# Substitutions in a minibinder against molybdopterin converting factor subunit 1

The starting design was an 84-residue minibinder directed at molybdopterin converting factor subunit 1 from an Alphaproteobacteria bacterium.

Target: MKVKYFAWLRQKVGTSEEDVSPPSDVATVQDLVTWLSAQSARHADAFSEAKVFGAAIDKKVATFATPIAGASEVAFFPPFTGG

Starting design: SIMNEIEEYGKKQYGNEIEVEVFDYDDDNYALLIYMIGPGGEFDESYIEYPSPYKSEKVKKPKSVEEIKKIVDEAVEEIKKELQ

All structures and binding outcomes described here were computed, and none was measured.

The binder's first strand made backbone hydrogen bonds to target Lys59 and Val61, and set Phe23 against target Phe6, Ala56, Lys59, Ala75, Phe77 and Phe80. Binder Glu7 and Glu21 formed salt bridges with target Lys59. On the second strand, Tyr35 lay against target Phe6 and Arg10, while the third strand followed the target's C-terminal tail. All substitutions were in the binder, and each mutant was built on and compared with the running best, initially the starting design.

## 1. Met36Phe

Met36Phe was predicted to be harmless and was not kept. Neither residue at this second-strand position made steady contact with the target.

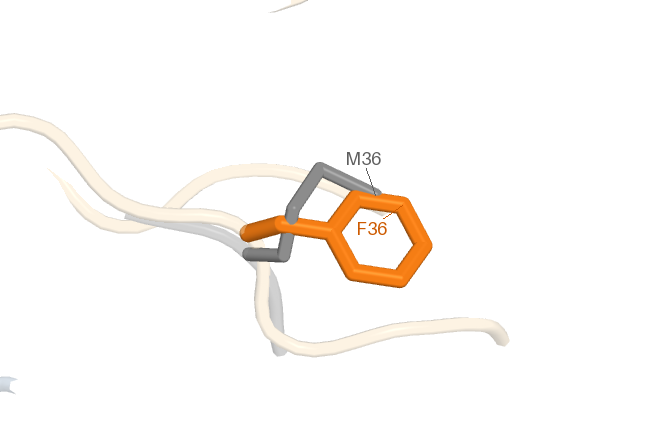
Met36Phe, with no target residue near enough to draw; close-ups show old side chains in gray, new ones in orange and target residues in blue. Dashes in these pictures mark polar contacts in a single prediction; the text goes by what most predictions agree on, which may be fewer bonds.

## 2. Asp24Arg/Gly41Tyr/Glu57Gln

Asp24Arg/Gly41Tyr/Glu57Gln left predicted affinity essentially unchanged and was set aside. Arg24 preserved the first strand's backbone bonds but brought positive charge near target Lys60. Loop residue Tyr41 added backbone hydrogen bonds to target Arg10 and Gln11, while Gln57 made no steady contact. Gains and costs may have cancelled.

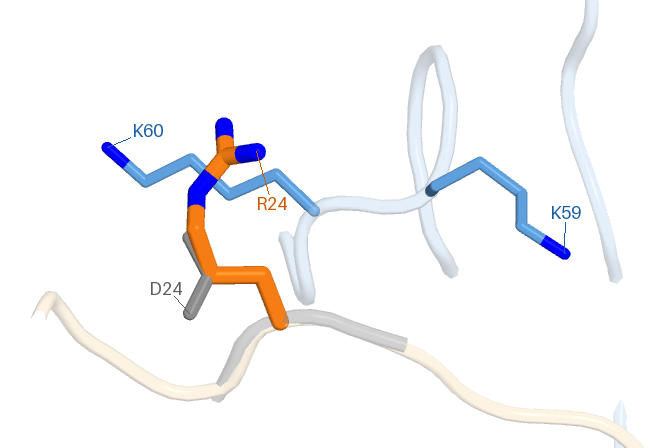
Asp24Arg with target Lys59 and Lys60.

## 3. Glu21Ser/Phe23Gly

Predicted affinity fell with Glu21Ser/Phe23Gly, which was discarded. Ser21 lost the salt bridge to target Lys59, and Gly23 vacated the largely hydrophobic patch that the phenyl ring had covered. The missing ring was the likelier cause, although the pair was not separated.

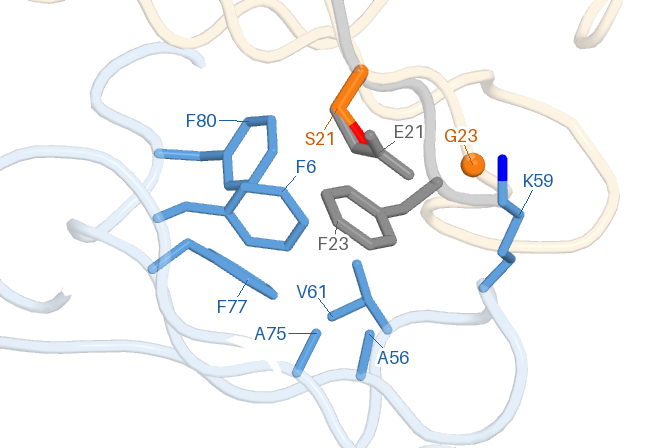
Phe23Gly and Glu21Ser with target Phe6, Ala56, Lys59, Val61, Ala75, Phe77 and Phe80.

## 4. Glu21Arg

The predicted effect of Glu21Arg was neutral, so the starting design remained the running best. Arginine still touched target Phe6 but gave up the salt bridge to Lys59. That bridge therefore seemed dispensable, perhaps because binder Glu7 also paired with this lysine.

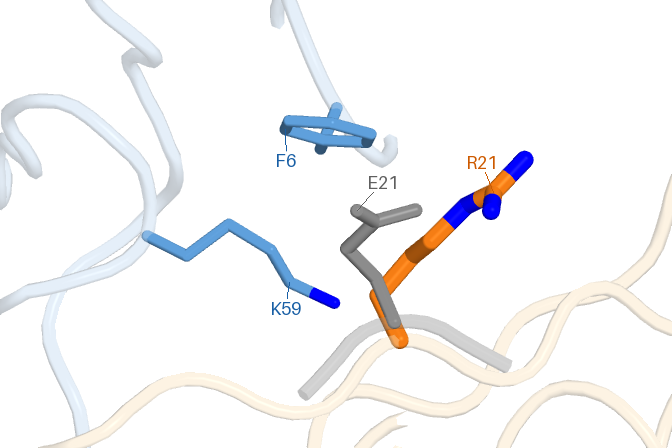
Glu21Arg with target Phe6 and Lys59.

## 5. Tyr35Glu/Met36Phe/Lys63Leu

Tyr35Glu/Met36Phe/Lys63Leu was predicted to be helpful and became the running best. Glu35 retained contact with target Phe6, replaced tyrosine's hydrogen bond to Arg10 with a salt bridge, and hydrogen-bonded to the Ala7 backbone. Phe36 gained a backbone bond to target Arg10, and binder Glu21 reached target Lys4. Leu63, in a loop, stayed clear of the target. A better fit around Arg10 was plausible, but no single substitution could be credited.

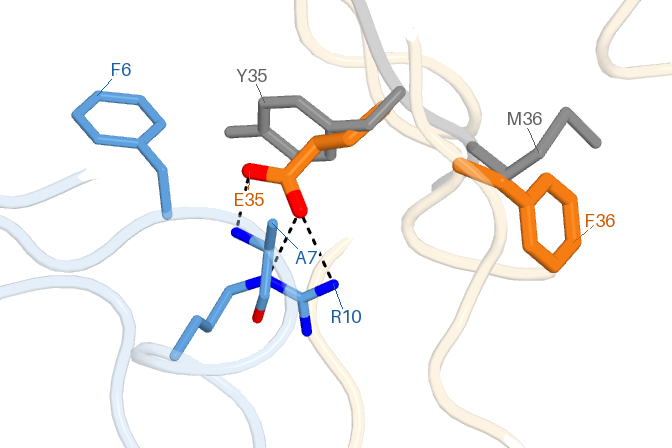
Tyr35Glu and Met36Phe with target Phe6, Ala7 and Arg10.

## 6. Leu32Phe/Leu33Phe

Leu32Phe/Leu33Phe had a negative predicted effect and was dropped. Position 32 only grazed target Phe80 before and after. Phe33 kept target Phe6 but exchanged Phe80 for Ala7 and Pro78, and binder Val22 lost its backbone bond to target Lys59. The larger rings on the second strand may have shifted the binder's seating.

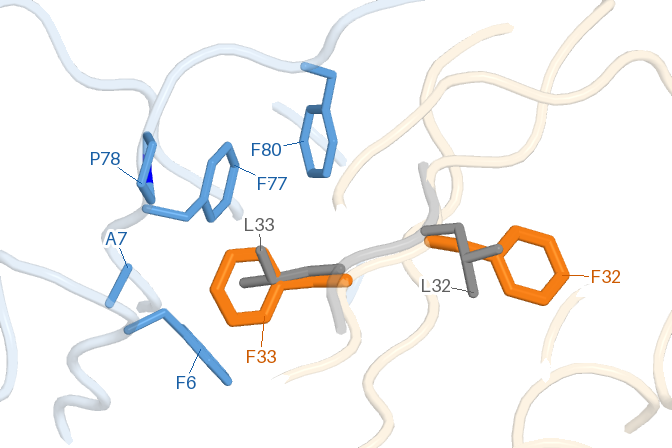
Leu33Phe and Leu32Phe with target Phe6, Ala7, Phe77, Pro78 and Phe80.

## 7. Glu19Val/Glu57Ser

Predicted affinity held steady with Glu19Val/Glu57Ser, which was not retained. Both strand positions remained peripheral, with 19 brushing target Phe6 and 57 brushing Phe80 and Thr81. Their charges apparently mattered little here.

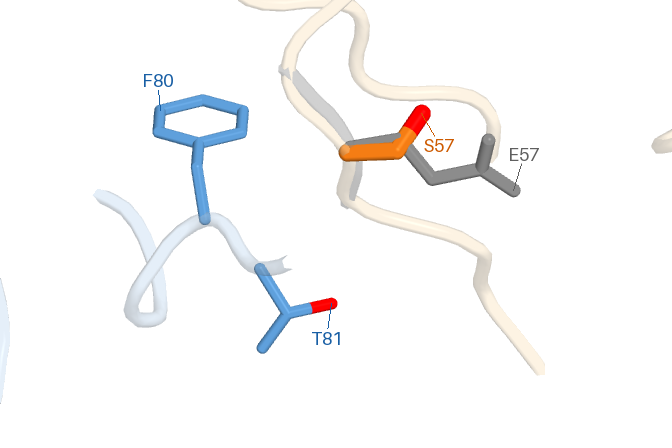
Glu57Ser with target Phe80 and Thr81.

## 8. Ala31Trp/Glu35Trp/Ser56Ile

Ala31Trp/Glu35Trp/Ser56Ile was predicted to be very harmful and was rejected. Trp31 touched target Val61 instead of Phe80, and Trp35 replaced polar bonds to target Ala7 and Arg10 with packing. Ile56 lost serine's hydrogen bonds to target Pro79 and Thr81. Binder Phe23 and Leu33 also parted from target Phe80, suggesting that the added bulk had displaced the tail.

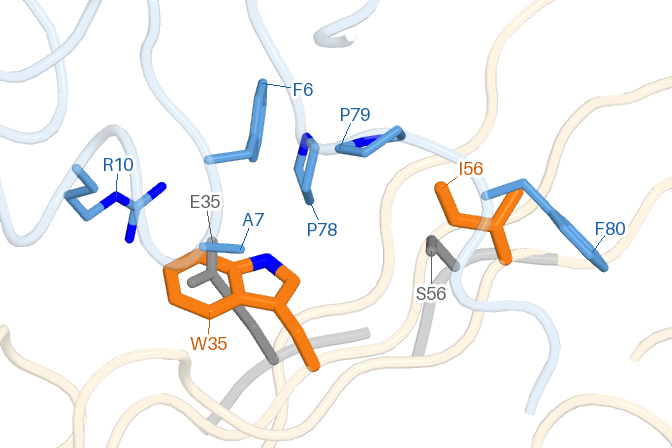
Ser56Ile and Glu35Trp with target Phe6, Ala7, Arg10, Pro78, Pro79 and Phe80.

## 9. Glu35Phe

Glu35Phe made no appreciable difference to predicted affinity, and glutamate stayed. The ring rested against target Phe6, Ala7 and Arg10, while binder Glu19 took over the salt bridge to Arg10. An acid at position 35 was thus not essential, possibly because packing and the replacement bridge compensated.

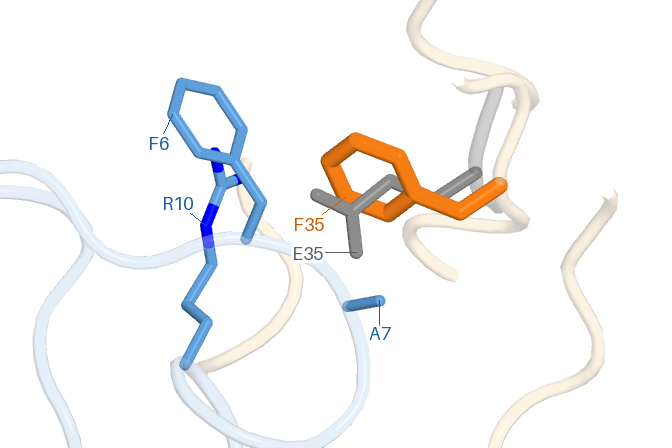
Glu35Phe with target Phe6, Ala7 and Arg10.

## 10. Gln13Lys/Ser56Ala

Predicted affinity rose with Gln13Lys/Ser56Ala, making it the running best. Position 13, in the first helix, had no steady target contact in either form. Binder Ala56 lost the hydrogen bond to target Pro79 but kept the Phe80 contact and backbone bonds to Thr81, and binder Tyr47 gained a backbone bond to target Gln11. Smallness may have mattered more than a hydroxyl at 56, but the contacts did not clearly explain the gain.

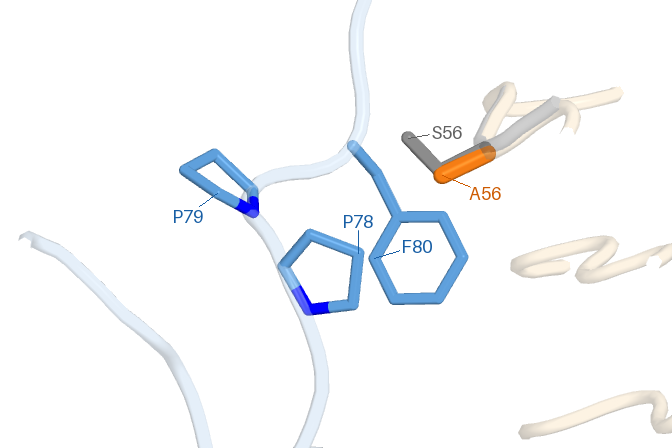
Ser56Ala with target Pro78, Pro79 and Phe80.

## 11. Glu21Arg/Ala31Pro/Glu35Tyr

The predicted effect of Glu21Arg/Ala31Pro/Glu35Tyr was strongly negative, and it was discarded. The mutant could not be placed reliably on the target, so its contacts were unknown. Arg21 and Tyr35 had each been accommodated earlier, in other backgrounds. Suspicion therefore fell on proline, which lacks a backbone NH and could have distorted the second strand where alanine had met target Phe80.

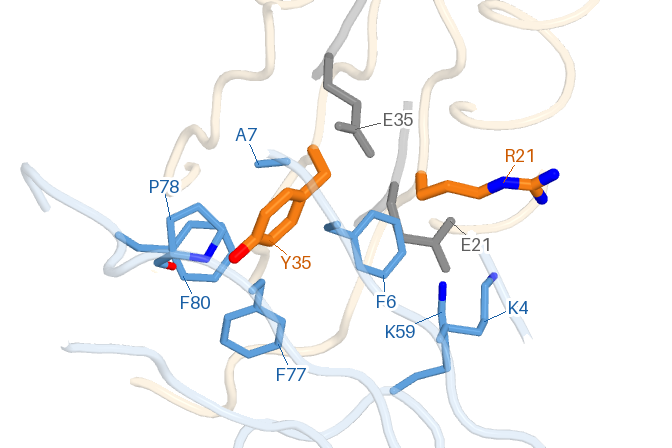
Glu35Tyr and Glu21Arg, laid onto the earlier design's pose, with target Lys4, Phe6, Ala7, Lys59, Phe77, Pro78 and Phe80.

## 12. Glu21Phe/Tyr25Met/Glu45Tyr

Glu21Phe/Tyr25Met/Glu45Tyr was predicted to be harmless but was not adopted. Phe21 kept contact with target Phe6, losing both the bridges to Lys4 and Lys59 and the unfavorable proximity to Glu73. Met25 covered target Val61 and Phe80 as tyrosine had, and loop residue Tyr45 only skimmed target Gln11. Nonpolar contact appeared sufficient at 21 and 25.

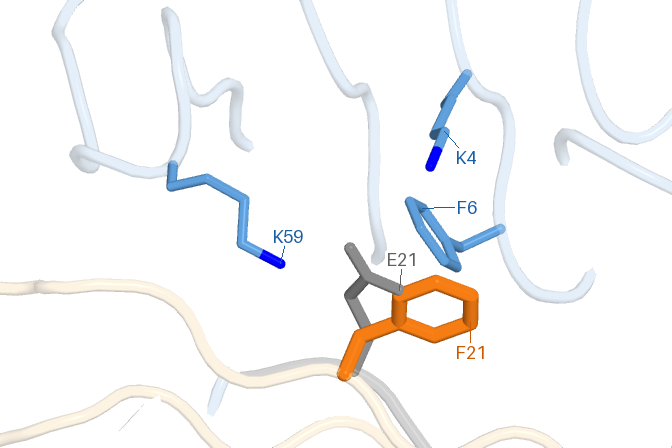
Glu21Phe with target Lys4, Phe6 and Lys59.

## 13. Glu35Trp/Phe43Thr/Tyr47Asn

Predicted affinity fell sharply with Glu35Trp/Phe43Thr/Tyr47Asn, which was rejected. Trp35 lay against target Phe6 and Arg10 without glutamate's polar bonds. In the binder's loop, Thr43 lost the packing against target Gln11, and Asn47 lost the backbone bond to it. Since phenylalanine had been tolerated at 35, tryptophan's greater size or the removal of the loop's aromatic rings may have been responsible.

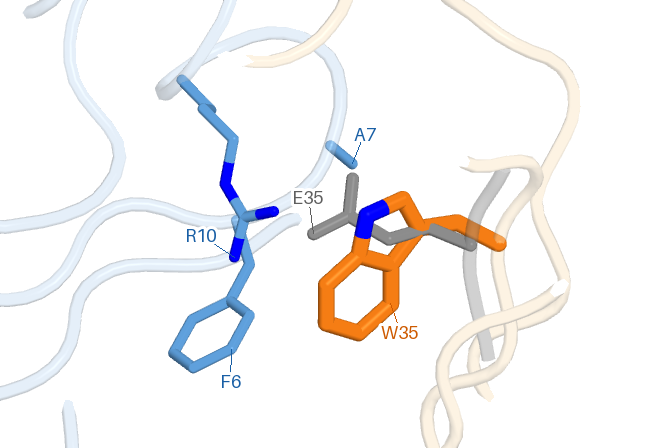
Glu35Trp with target Phe6, Ala7 and Arg10.

## 14. Phe23Leu/Glu35Arg

Phe23Leu/Glu35Arg was predicted to be severely harmful and was dropped. No dependable binding arrangement emerged. Leucine may have underfilled the patch around target Phe6, Phe77 and Phe80, and arginine would have put positive charge beside target Arg10, where glutamate had formed a salt bridge. Either could have contributed.

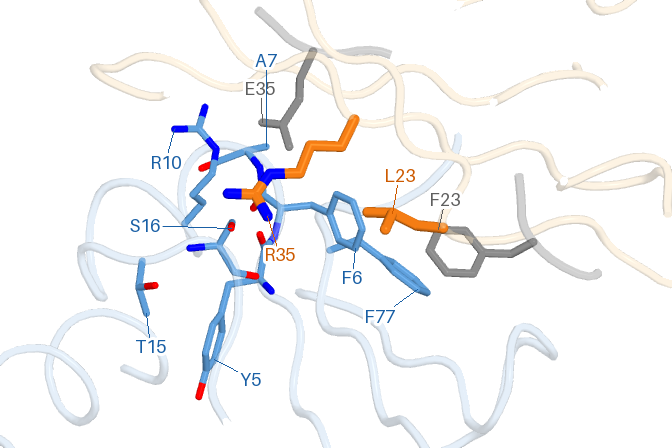
Phe23Leu and Glu35Arg, laid onto the earlier design's pose, with target residues including Phe6, Ala7, Arg10 and Phe77.

## 15. Lys13Glu/Glu35Phe/Ile48Leu

With Lys13Glu/Glu35Phe/Ile48Leu, the predicted effect was negligible, and the running best stood. Phe35 again met target Phe6, Ala7 and Arg10, with binder Glu19 supplying the salt bridge. Loop residue Leu48 remained marginal, and Glu13 stayed off the interface. Tolerance of this charge reversal suggested that binder Lys13 was not essential.

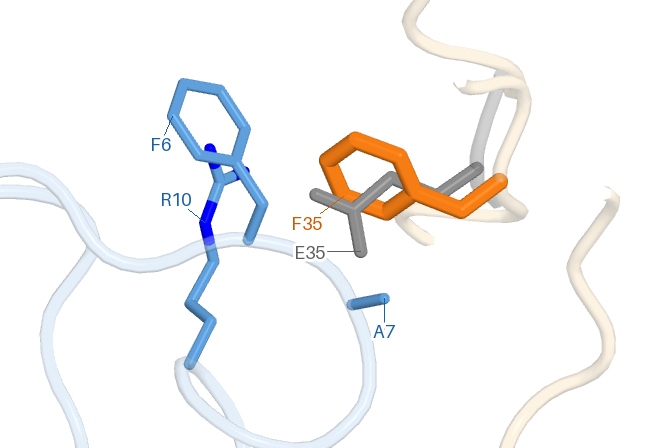
Glu35Phe with target Phe6, Ala7 and Arg10.

## 16. Lys60Tyr

Lys60Tyr had a positive predicted effect and became the running best. The third-strand lysine had touched target Gly83, whereas tyrosine made no steady target contact. Elsewhere, binder Met3 gained contact with target Lys59. These contacts did not readily explain the improvement, though tyrosine's preference for strands may have steadied the binder's sheet.

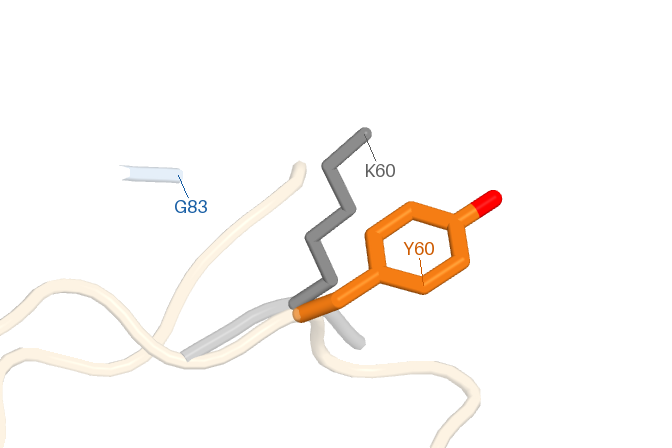
Lys60Tyr with target Gly83.

## 17. Asp24Gln/Phe36Leu/Phe43Leu

Asp24Gln/Phe36Leu/Phe43Leu lowered predicted affinity and was not kept. Gln24 and Leu36 preserved their backbone bonds, and Gln24 also touched target Lys60. Leu43 moved from target Gln11 to Arg10, Gly14 and Thr15. Losing aromatic rings may have reshaped this region, but the cause was not isolated.

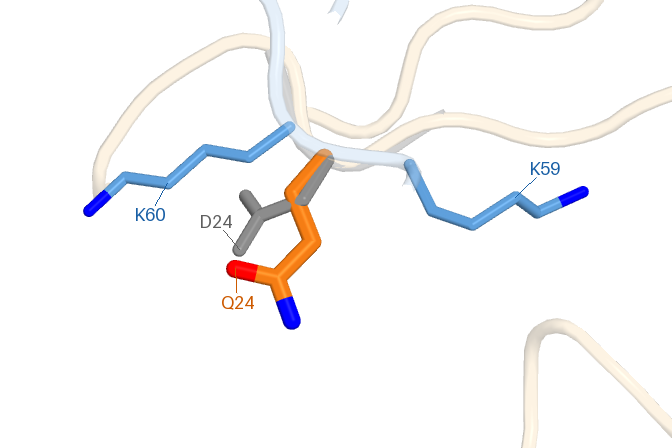
Asp24Gln with target Lys59 and Lys60.

## The final design

The overall best was mutant 16, carrying Gln13Lys/Tyr35Glu/Met36Phe/Ser56Ala/Lys60Tyr/Lys63Leu. Its predicted affinity was far higher than that of the starting design, and its interface was modelled with confidence.

Final design: SIMNEIEEYGKKKYGNEIEVEVFDYDDDNYALLIEFIGPGGEFDESYIEYPSPYKAEKVYKPLSVEEIKKIVDEAVEEIKKELQ

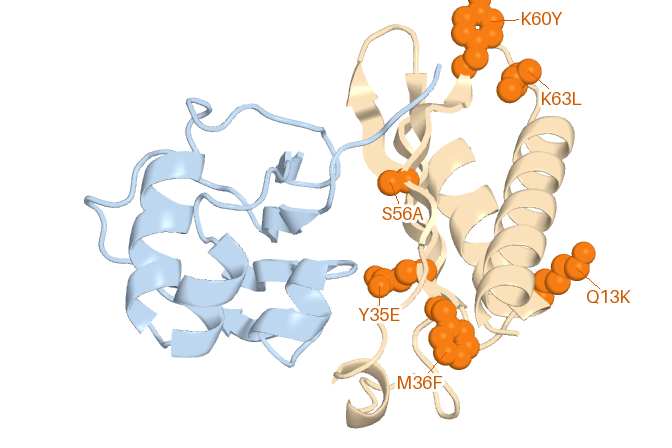
The final complex, with the target in pale blue, the binder in pale orange and side chains that differ from the start as orange spheres.

## What the predictions favored

The predictions favored a binder sheet held by backbone bonds from positions 22 and 24 to target Lys59 and Val61, and from 56 and 58 to target Thr81. Binder Phe23 covered the hydrophobic patch around target Phe6, Phe77 and Phe80, supported by Leu33 and tyrosine or methionine at 25. Small residues, alanine at 31 and alanine or serine at 56, suited the space beside target Phe80.

Near target Arg10, binder position 35 accepted glutamate or phenylalanine, and the favored designs kept Phe43 and Tyr47 near target Gln11. Binder position 21 tolerated varied chemistry, and tyrosine was preferred over lysine at 60 despite lacking steady target contact.

The changes to avoid were seen only in combinations: shrinking Phe23, enlarging 31, 32, 33 or 56, proline at 31, tryptophan or arginine at 35, and removing the aromatic rings at 43 and 47.